Designing a minibinder for a bacterial GST N-terminal domain-containing protein

The starting design is a 68-residue minibinder that meets its target, a bacterial GST N-terminal domain-containing protein, with two helices and the loop between them.

Target: MEELPMKLIGMLDSPYVRRVAISLDLMGVSFEHVALSVFGSFEAFRAINPVVKAPSLVLDDGNVLMDSTLIIDYFEAQACADKKLMPQQAMPLVASLQVLGLALAACEKTVQIVYERQLRPEEKRHQPWLDRVVGQLLAACREWETRLACMQPAMRDRPDQAAITSAVAWSFIQLMIADVVRADDFPELHAHAARLEETKLFKRYPQA

Starting design: MKNLSPEEKVEEVMRLMRALASDFAEMGETAEGRAEFFRRMARHARDTGRIDASDEEIEELVEAFKRR

Co-folded model of the target and the binder:
């Protein structure tokens, strides 16, 4: 009996698709990347996942997982100790989760800012809310930079989950709102992402 | 900013669209929605300095996008 390959559905331009692809590869998990865009292939994507969210992972039994963190958690739970991307000791785990939470929150705030500035009808835009979200994002980036700098230099050959997600999230933020989150203001985040983006692993799953 | 061809500007805007596609999936359902999202992202790309384009050129990029 031949099992179907697991399929990661979505475009690598998404930080969430990208962090899954990089994480699974580093954990030694085999998958087929299916570059389906929610936009260009809406009906095909809806046939796989009615919620139309990337990433979607089709397991070898046909079950579909979604949400990048939940997908990664599924494989982390099964990974051998030397393949795990999260620390197993409590104190380092807390430190990693704090960095990871800040990176993911920064992505969410970035999307909110783009929506308010460009997608929300101009007459309905609420400047005090936008200012608040920008302030929240910049505060998160300051804490993110401090905590990442304290954890250790990123390991280019074997980054952990916090390192991977931080690099992917930073590259996404720079793609979308570099005018709001300026690289000169966050040199540790910028250098971290630049180092990882030059690795063979990251080049296998490029943002574009 | 490097001087981009019209085709390169379309590709740059499409990068932004693809990065946000899951967050705004409903705009991808119809051709009209995709064209409007492209227009909004082209304005965003201009406002953030990724492309240089007049309002007239943005409409030309939208028409080029629609032909893909």
């Amino acid at each position: 009996m031949e099992e179907l390959p697991m399929k990661l559905i979505g475009m690598l331009d998404s930080p969430y698709v990208r962090r899954v692809a990089i994480s699974l590869d580093l954990m030694g998990v085999s998958f087929e990347h299916v570059a389906l865009s929610v936009f260009g292939s809406f009906e095909a994507f809806r046939a796989i996942n009615p919620v139309v969210k990337a990433p979607s992972l089709v397991l070898d039994d046909g079950n579909v997982l979604m949400d990048s963190t939940l997908i990664i958690d599924y494989f982390e739970a099964q990974a051998c100790a030397d393949k795990k991307l999260m620390p197993q000791q409590a104190m380092p785990l807390v430190a990693s989760l704090q960095v990871l939470g800040l990176a993911l929150a920064a992505c969410e705030k970035t999307v909110q800012i783009v929506y308010e500035r460009q997608l929300r009808p101009e007459e309905k835009r609420h400047q005090p809310w936008l200012d608040r979200v920008v302030g929240q994002l910049l505060a998160a980036c300051r804490e993110w930079e401090t905590r990442l700098a304290c954890m250790q230099p990123a390991m280019r050959d074997r980054p952990d989950q916090a390192a991977i997600t931080s690099a992917v999230a930073w590259s996404f933020i720079q793609l979308m709102i570099a005018d709001v989150v300026r690289a000169d203001d966050f040199p540790e985040l910028h250098a971290h992402a630049a180092r990882l983006e030059e690795t063979k692993l990251f080049k296998r799953y490029p943002q574009a | 900013m490097k001087n981009l061809s019209p085709e390169e500007k379309v590709e740059e805007v499409m990068r932004l669209m693809r990065a946000l596609a899951s967050d705004f999936a409903e705009m991808g359902e119809t051709a009209e929605g995709r064209a409007e999202f492209f227009r909004r992202m082209a304005r965003h790309a201009r406002d953030t300095g990724r492309i240089d384009a007049s309002d007239e050129e943005i409409e030309e990029l939208v028409e080029a996008f629609k032909r893909r």

The binder's first helix lies against target D13, F172, L175 and M176. Its loop reaches target A54, V111 and Y115, and its second helix spans target F39, Q118 and L119. All structures and binding outcomes here are computational estimates, and none has been measured. Changes name binder residues and are applied to the template, the best design so far.

1. Would R18N+S22L outcompete the template? No, it is predicted to lose. In the first helix, N18 trades a salt bridge with target D13 for a hydrogen bond to target S37. In the loop, L22 touches target Y16 and K53 but lacks serine's hydroxyl for bonding to the target A54 backbone. Losing either the positive charge or the hydroxyl could matter.

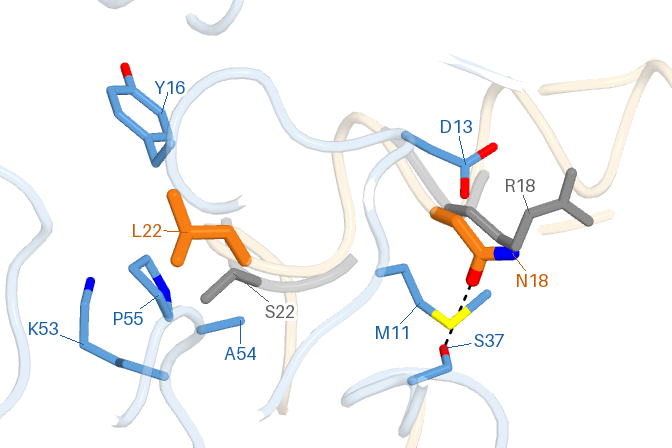
R18N+S22L near target D13, S37, K53 and A54, with old side chains gray, new ones orange and target residues blue. Each close-up shows one of several predicted models, with close polar atoms joined by dashes; only those that persist from model to model count as bonds in the text.

2. Suppose someone swaps in R18Y+A21V+R34K. Is that an upgrade? No, a predicted downgrade. Y18 reaches target S37 but offers the acidic target D13 no charge. The loop's V21 adds contact with target V38, and K34 in the second helix stays against target F39. The added surface may not make up for the missing charge.

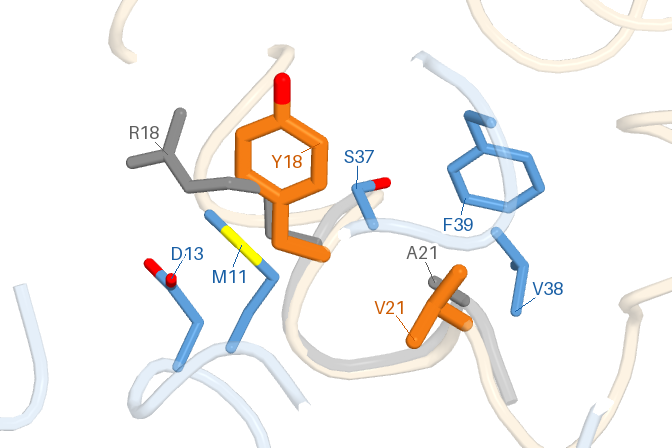
R18Y+A21V beside target M11, D13, S37, V38 and F39.

3. Compared with the template, does S22I+G28Y+R50S improve binding? No, modelled binding declines. I22 leaves target A54 for V111 and Y115, while S50, just past the second helix, lets go of target L175. Two hydrogen bonds to target backbone disappear, perhaps outweighing the new contacts of the loop's Y28 with target V38, F39 and F42.

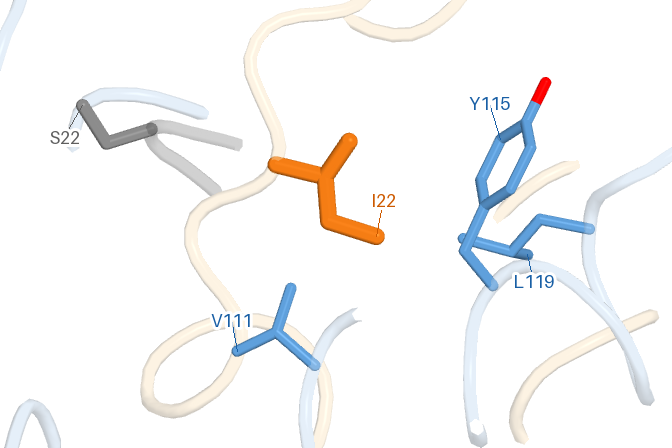
S22I near target V111, Y115 and L119, with the old binder laid onto the new pose.

4. Does M17F+H44E weaken binding? Yes, sharply in the prediction, and no reliable bound arrangement emerges. In the template, M17 touches target F39, while H44 in the second helix meets target Q118 and bonds to the target M176 backbone. A rigid ring at 17 or an acid at 44 may fit poorly.

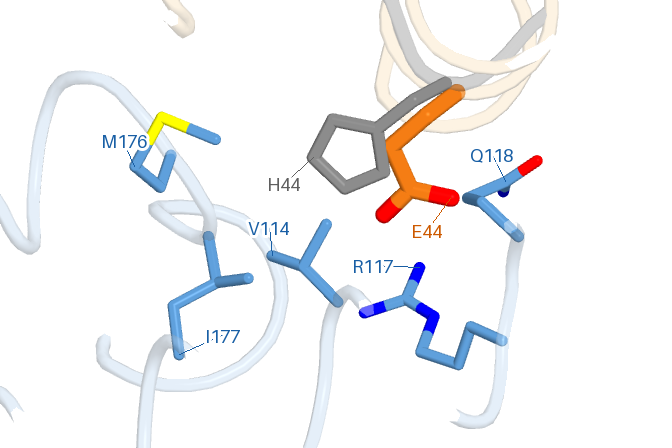
H44E near target Q118 and M176, with the variant laid onto the earlier design's pose.

5. Would L16Y+M41N beat the template? No, it is expected to lose by a wide margin. Y16 keeps the first helix against target L175 and M176. N41 hydrogen-bonds to target Q118 but abandons methionine's contacts with target V114 and L119, and binder H44 and D47 lose their hydrogen bonds. A short polar group probably suits this greasy patch badly.

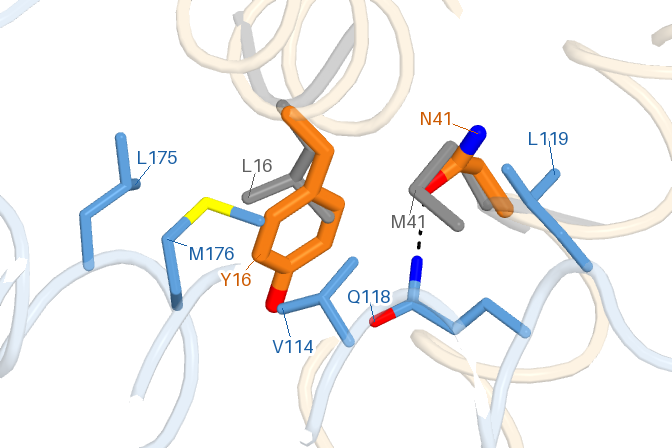
L16Y+M41N among target V114, Q118, L119, L175 and M176.

6. Suppose the first helix takes R15F+A19S. Is that an upgrade? No, it is computed to be a downgrade. F15 extends its contacts from target A208 to D13, L175 and Q207, and S19 adds a hydrogen bond to the target D13 backbone. Binder R50 loses its bond to target L175, but the contacts do not clearly explain the decline.

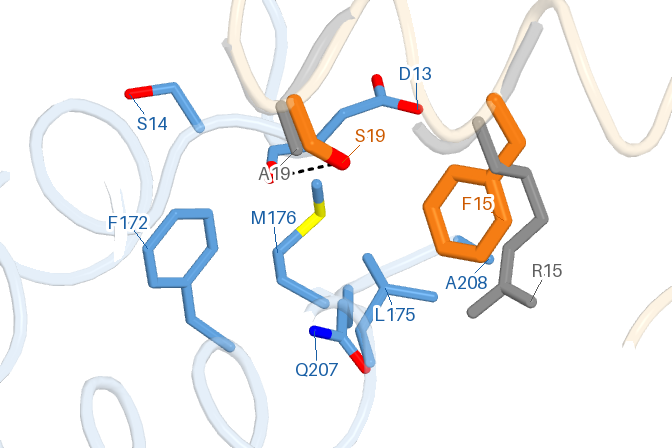
R15F+A19S near target D13, F172, L175, Q207 and A208.

7. Is binding improved with L20T+A21V? No, predicted binding falls steeply, and the complex cannot be modelled with confidence. The template's L20 nestles among target V114, F172 and M176, and threonine is probably too short and polar to replace it. Valine in place of A21, beside target F39, may contribute too.

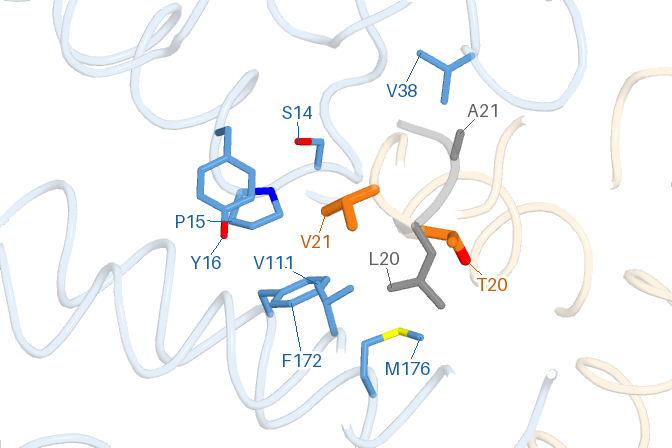
L20T+A21V near target V38, V111, F172 and M176.

8. Does A21G+G28A+F37L weaken binding? No, it is predicted to strengthen it, and this design becomes the template. G21 largely withdraws from target F39, while L37 keeps the second helix against target F39 and L119. A28 settles against target V38, F39 and F42, which glycine only grazed. A methyl group plausibly suits that hydrophobic cluster, though it cannot be credited alone.

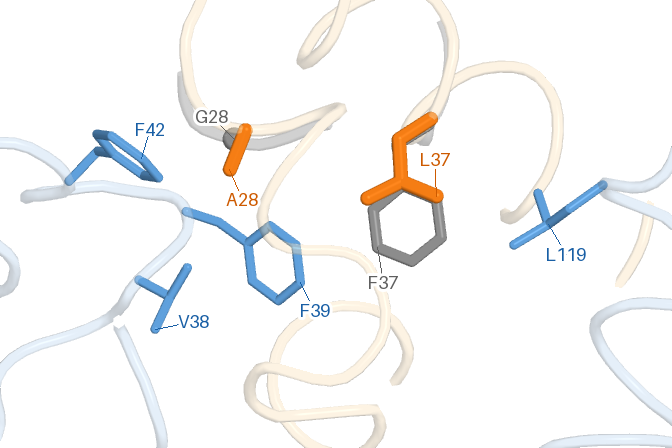
G28A+F37L beside target V38, F39, F42 and L119.

9. Would E29Y+R34Q+D47K outcompete the template? No, it is predicted to lose heavily. The loop's Y29 still meets target F42 but forfeits a salt bridge with target R46. Q34 only brushes target F39, and K47 exchanges a hydrogen bond to target Q118 for contact with the like-charged target R117. Binder S22 also loses its hydrogen bond, so the damage may be shared.

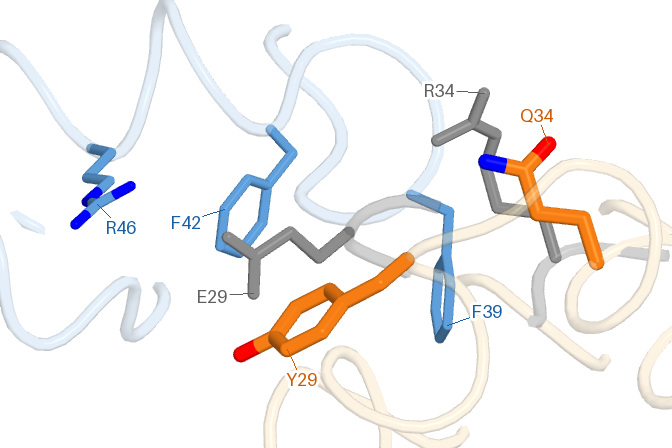
E29Y+R34Q near target F39, F42 and R46.

10. Suppose F24L+R50Y goes in. Is that an upgrade? No, a large predicted downgrade. The loop's F24 rests against target V111, Y115 and L119, whereas L24 leaves all three for target F39. Y50 bonds to the backbone of target Q174 as well as L175, so the lost aromatic ring seems the likelier cause.

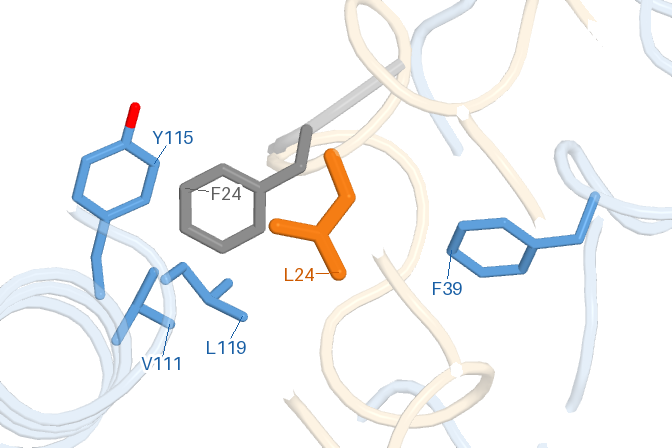
F24L among target F39, V111, Y115 and L119.

11. Against the template, does N3K+L37F improve binding? Yes, modelled binding improves, and both changes are kept. Near the N-terminus, position 3 makes no lasting target contact with either residue. The restored F37 touches target F39 and L119 as leucine did, perhaps filling the space more fully. This suggests that design 8 gained through its loop changes.

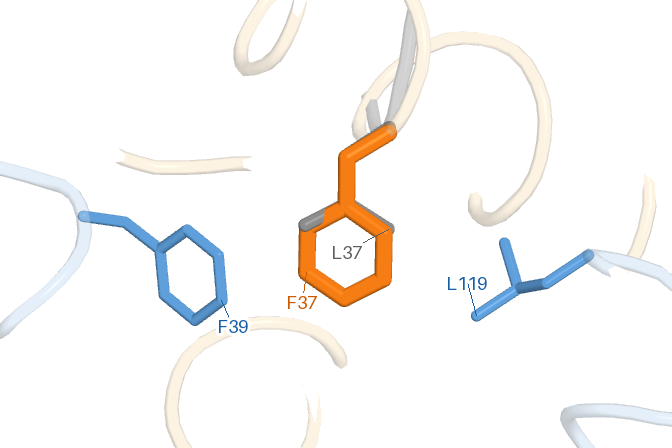
L37F beside target F39 and L119.

12. Does R40T+T48N weaken binding? Yes, greatly in the model. In the second helix, T40 still touches target Q118 and L119 but loses arginine's hydrogen bond to the Q118 backbone and its salt bridge with target E122. N48 gains a bond to the target M176 backbone, while binder D47 loses its bond to target Q118. Threonine probably lacks the reach needed at 40.

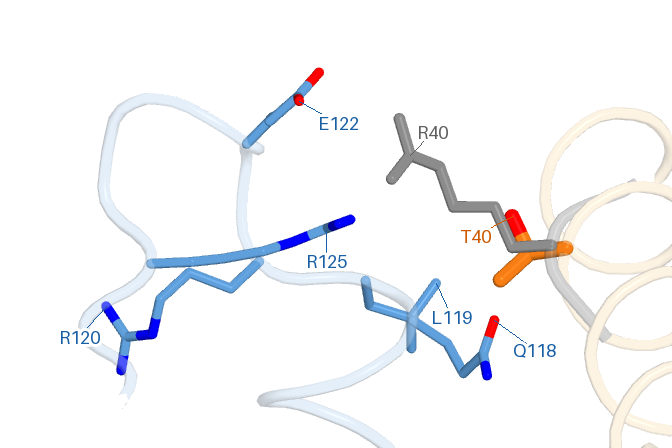
R40T near target Q118, L119, E122 and R125.

13. Would E29Q+F37I+M41V beat the template? No, it is expected to fall far behind. Q29 forms no salt bridge with target R46, I37 loses target L119, and V41 loses target V114. Binder A28 also slips off target V38 and F42. These smaller, β-branched residues may leave the second helix poorly seated.

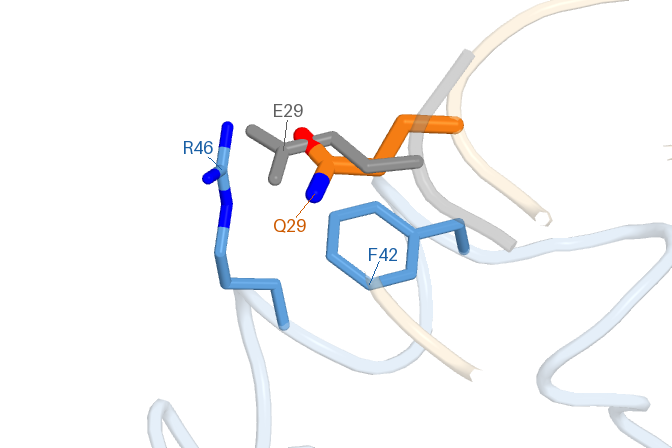
E29Q beside target F42 and R46.

14. Suppose someone tries A19R+L20H+A25I. Is that an upgrade? No, a severe predicted downgrade, with no trustworthy placement on the target. In the template, A19 sits against target D13 and F172, L20 against target M176, and the loop's A25 against target V52. Crowding at either alanine site, or a polar ring at 20, could be responsible.

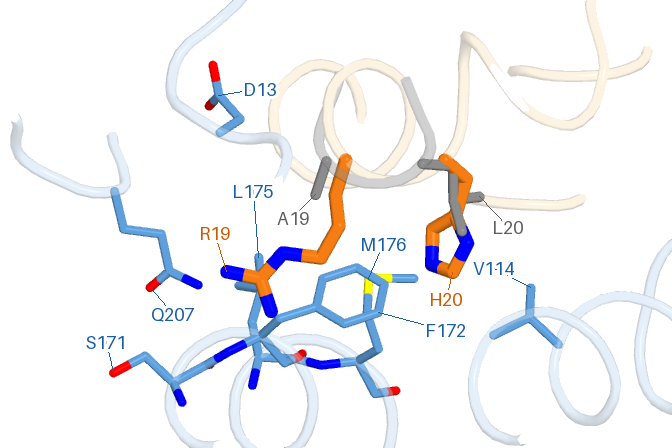
A19R+L20H near target D13, F172 and M176, with the variant laid onto the earlier design's pose.

15. Does R18K+M27Y bind better than the template? Yes, predicted binding improves, and it becomes the template. K18 stays against target M11 and D13 without the salt bridge, so that bond appears dispensable, though the retained charge may help. The loop's Y27 lies against target L119, which methionine scarcely reached. Covering that leucine could explain the gain, but the changes are not tested separately.

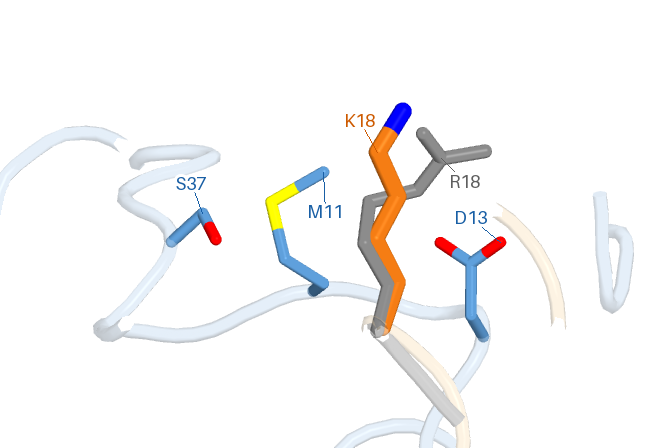
R18K beside target M11, D13 and S37.

16. Does A28V+E29A+R34P weaken binding? Yes, the computed loss is large. V28 leaves target V38, F39 and F42, A29 gives up target F42 and R46, and P34 loses target F39. Binder S22 also comes away from target K53 and A54. Valine may crowd the loop, and proline may distort the second helix.

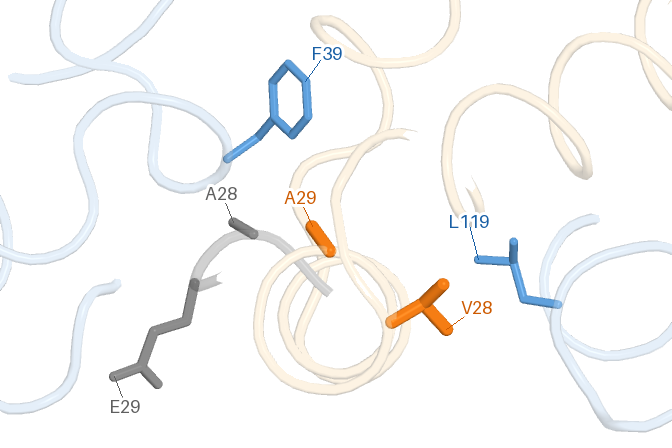
A28V+E29A near target F39 and L119, with the old binder laid onto the new pose.

17. Would R34K+D47T outcompete the template? Plausibly not; they are predicted to be evenly matched, so the template stays. K34 keeps contact with target F39 and adds a bond to its backbone, while T47 preserves the hydrogen bond to target Q118. Binder E29 loses both its salt bridge with target R46 and its closeness to the like-charged target E43, so that bridge may not be essential.

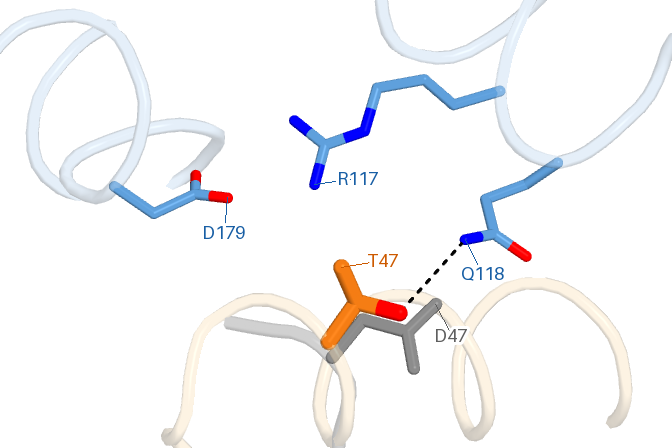
D47T near target R117, Q118 and D179.

The best overall is design 15, which carries N3K+R18K+A21G+M27Y+G28A. Its interface is modelled with confidence, and it is predicted to bind far better than the starting design.

Final design: MKKLSPEEKVEEVMRLMKALGSDFAEYAETAEGRAEFFRRMARHARDTGRIDASDEEIEELVEAFKRR

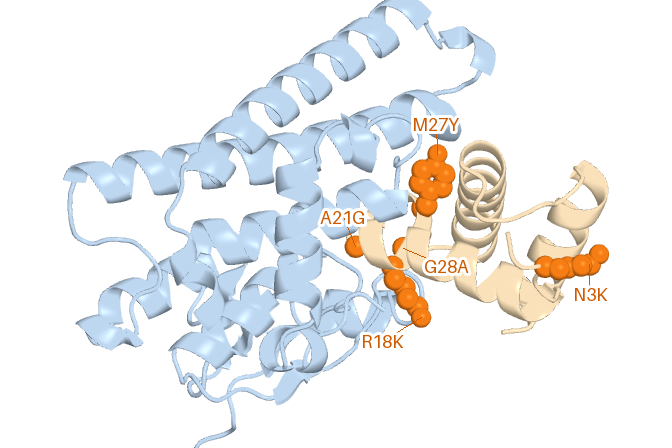
The whole final complex, with the target pale blue, the binder pale orange and side chains that differ from the start as orange spheres.

Because every design combines changes, what this target wants is inferred from patterns. The predictions favor a hydrophobic center: binder L20 against target F172 and M176, F24 against target V111, Y115 and L119, F37 bridging target F39 and L119, and M41 by target V114. They also favor small residues at binder positions 19, 21 and 28, especially alanine against target V38, F39 and F42, and an aromatic ring at 27 over target L119.

Around that center, the predictions favor a positive residue at binder position 18 near target D13, glutamate at 29 beside target F42, and hydrogen bonds to target backbone from S22, R40, H44 and R50. Binder position 34 appears to accept arginine or lysine, and 47 aspartate or threonine. They argue against polar residues at 20, shorter side chains at 24, 40 and 41, bulk at 22 or 28, and proline at 34.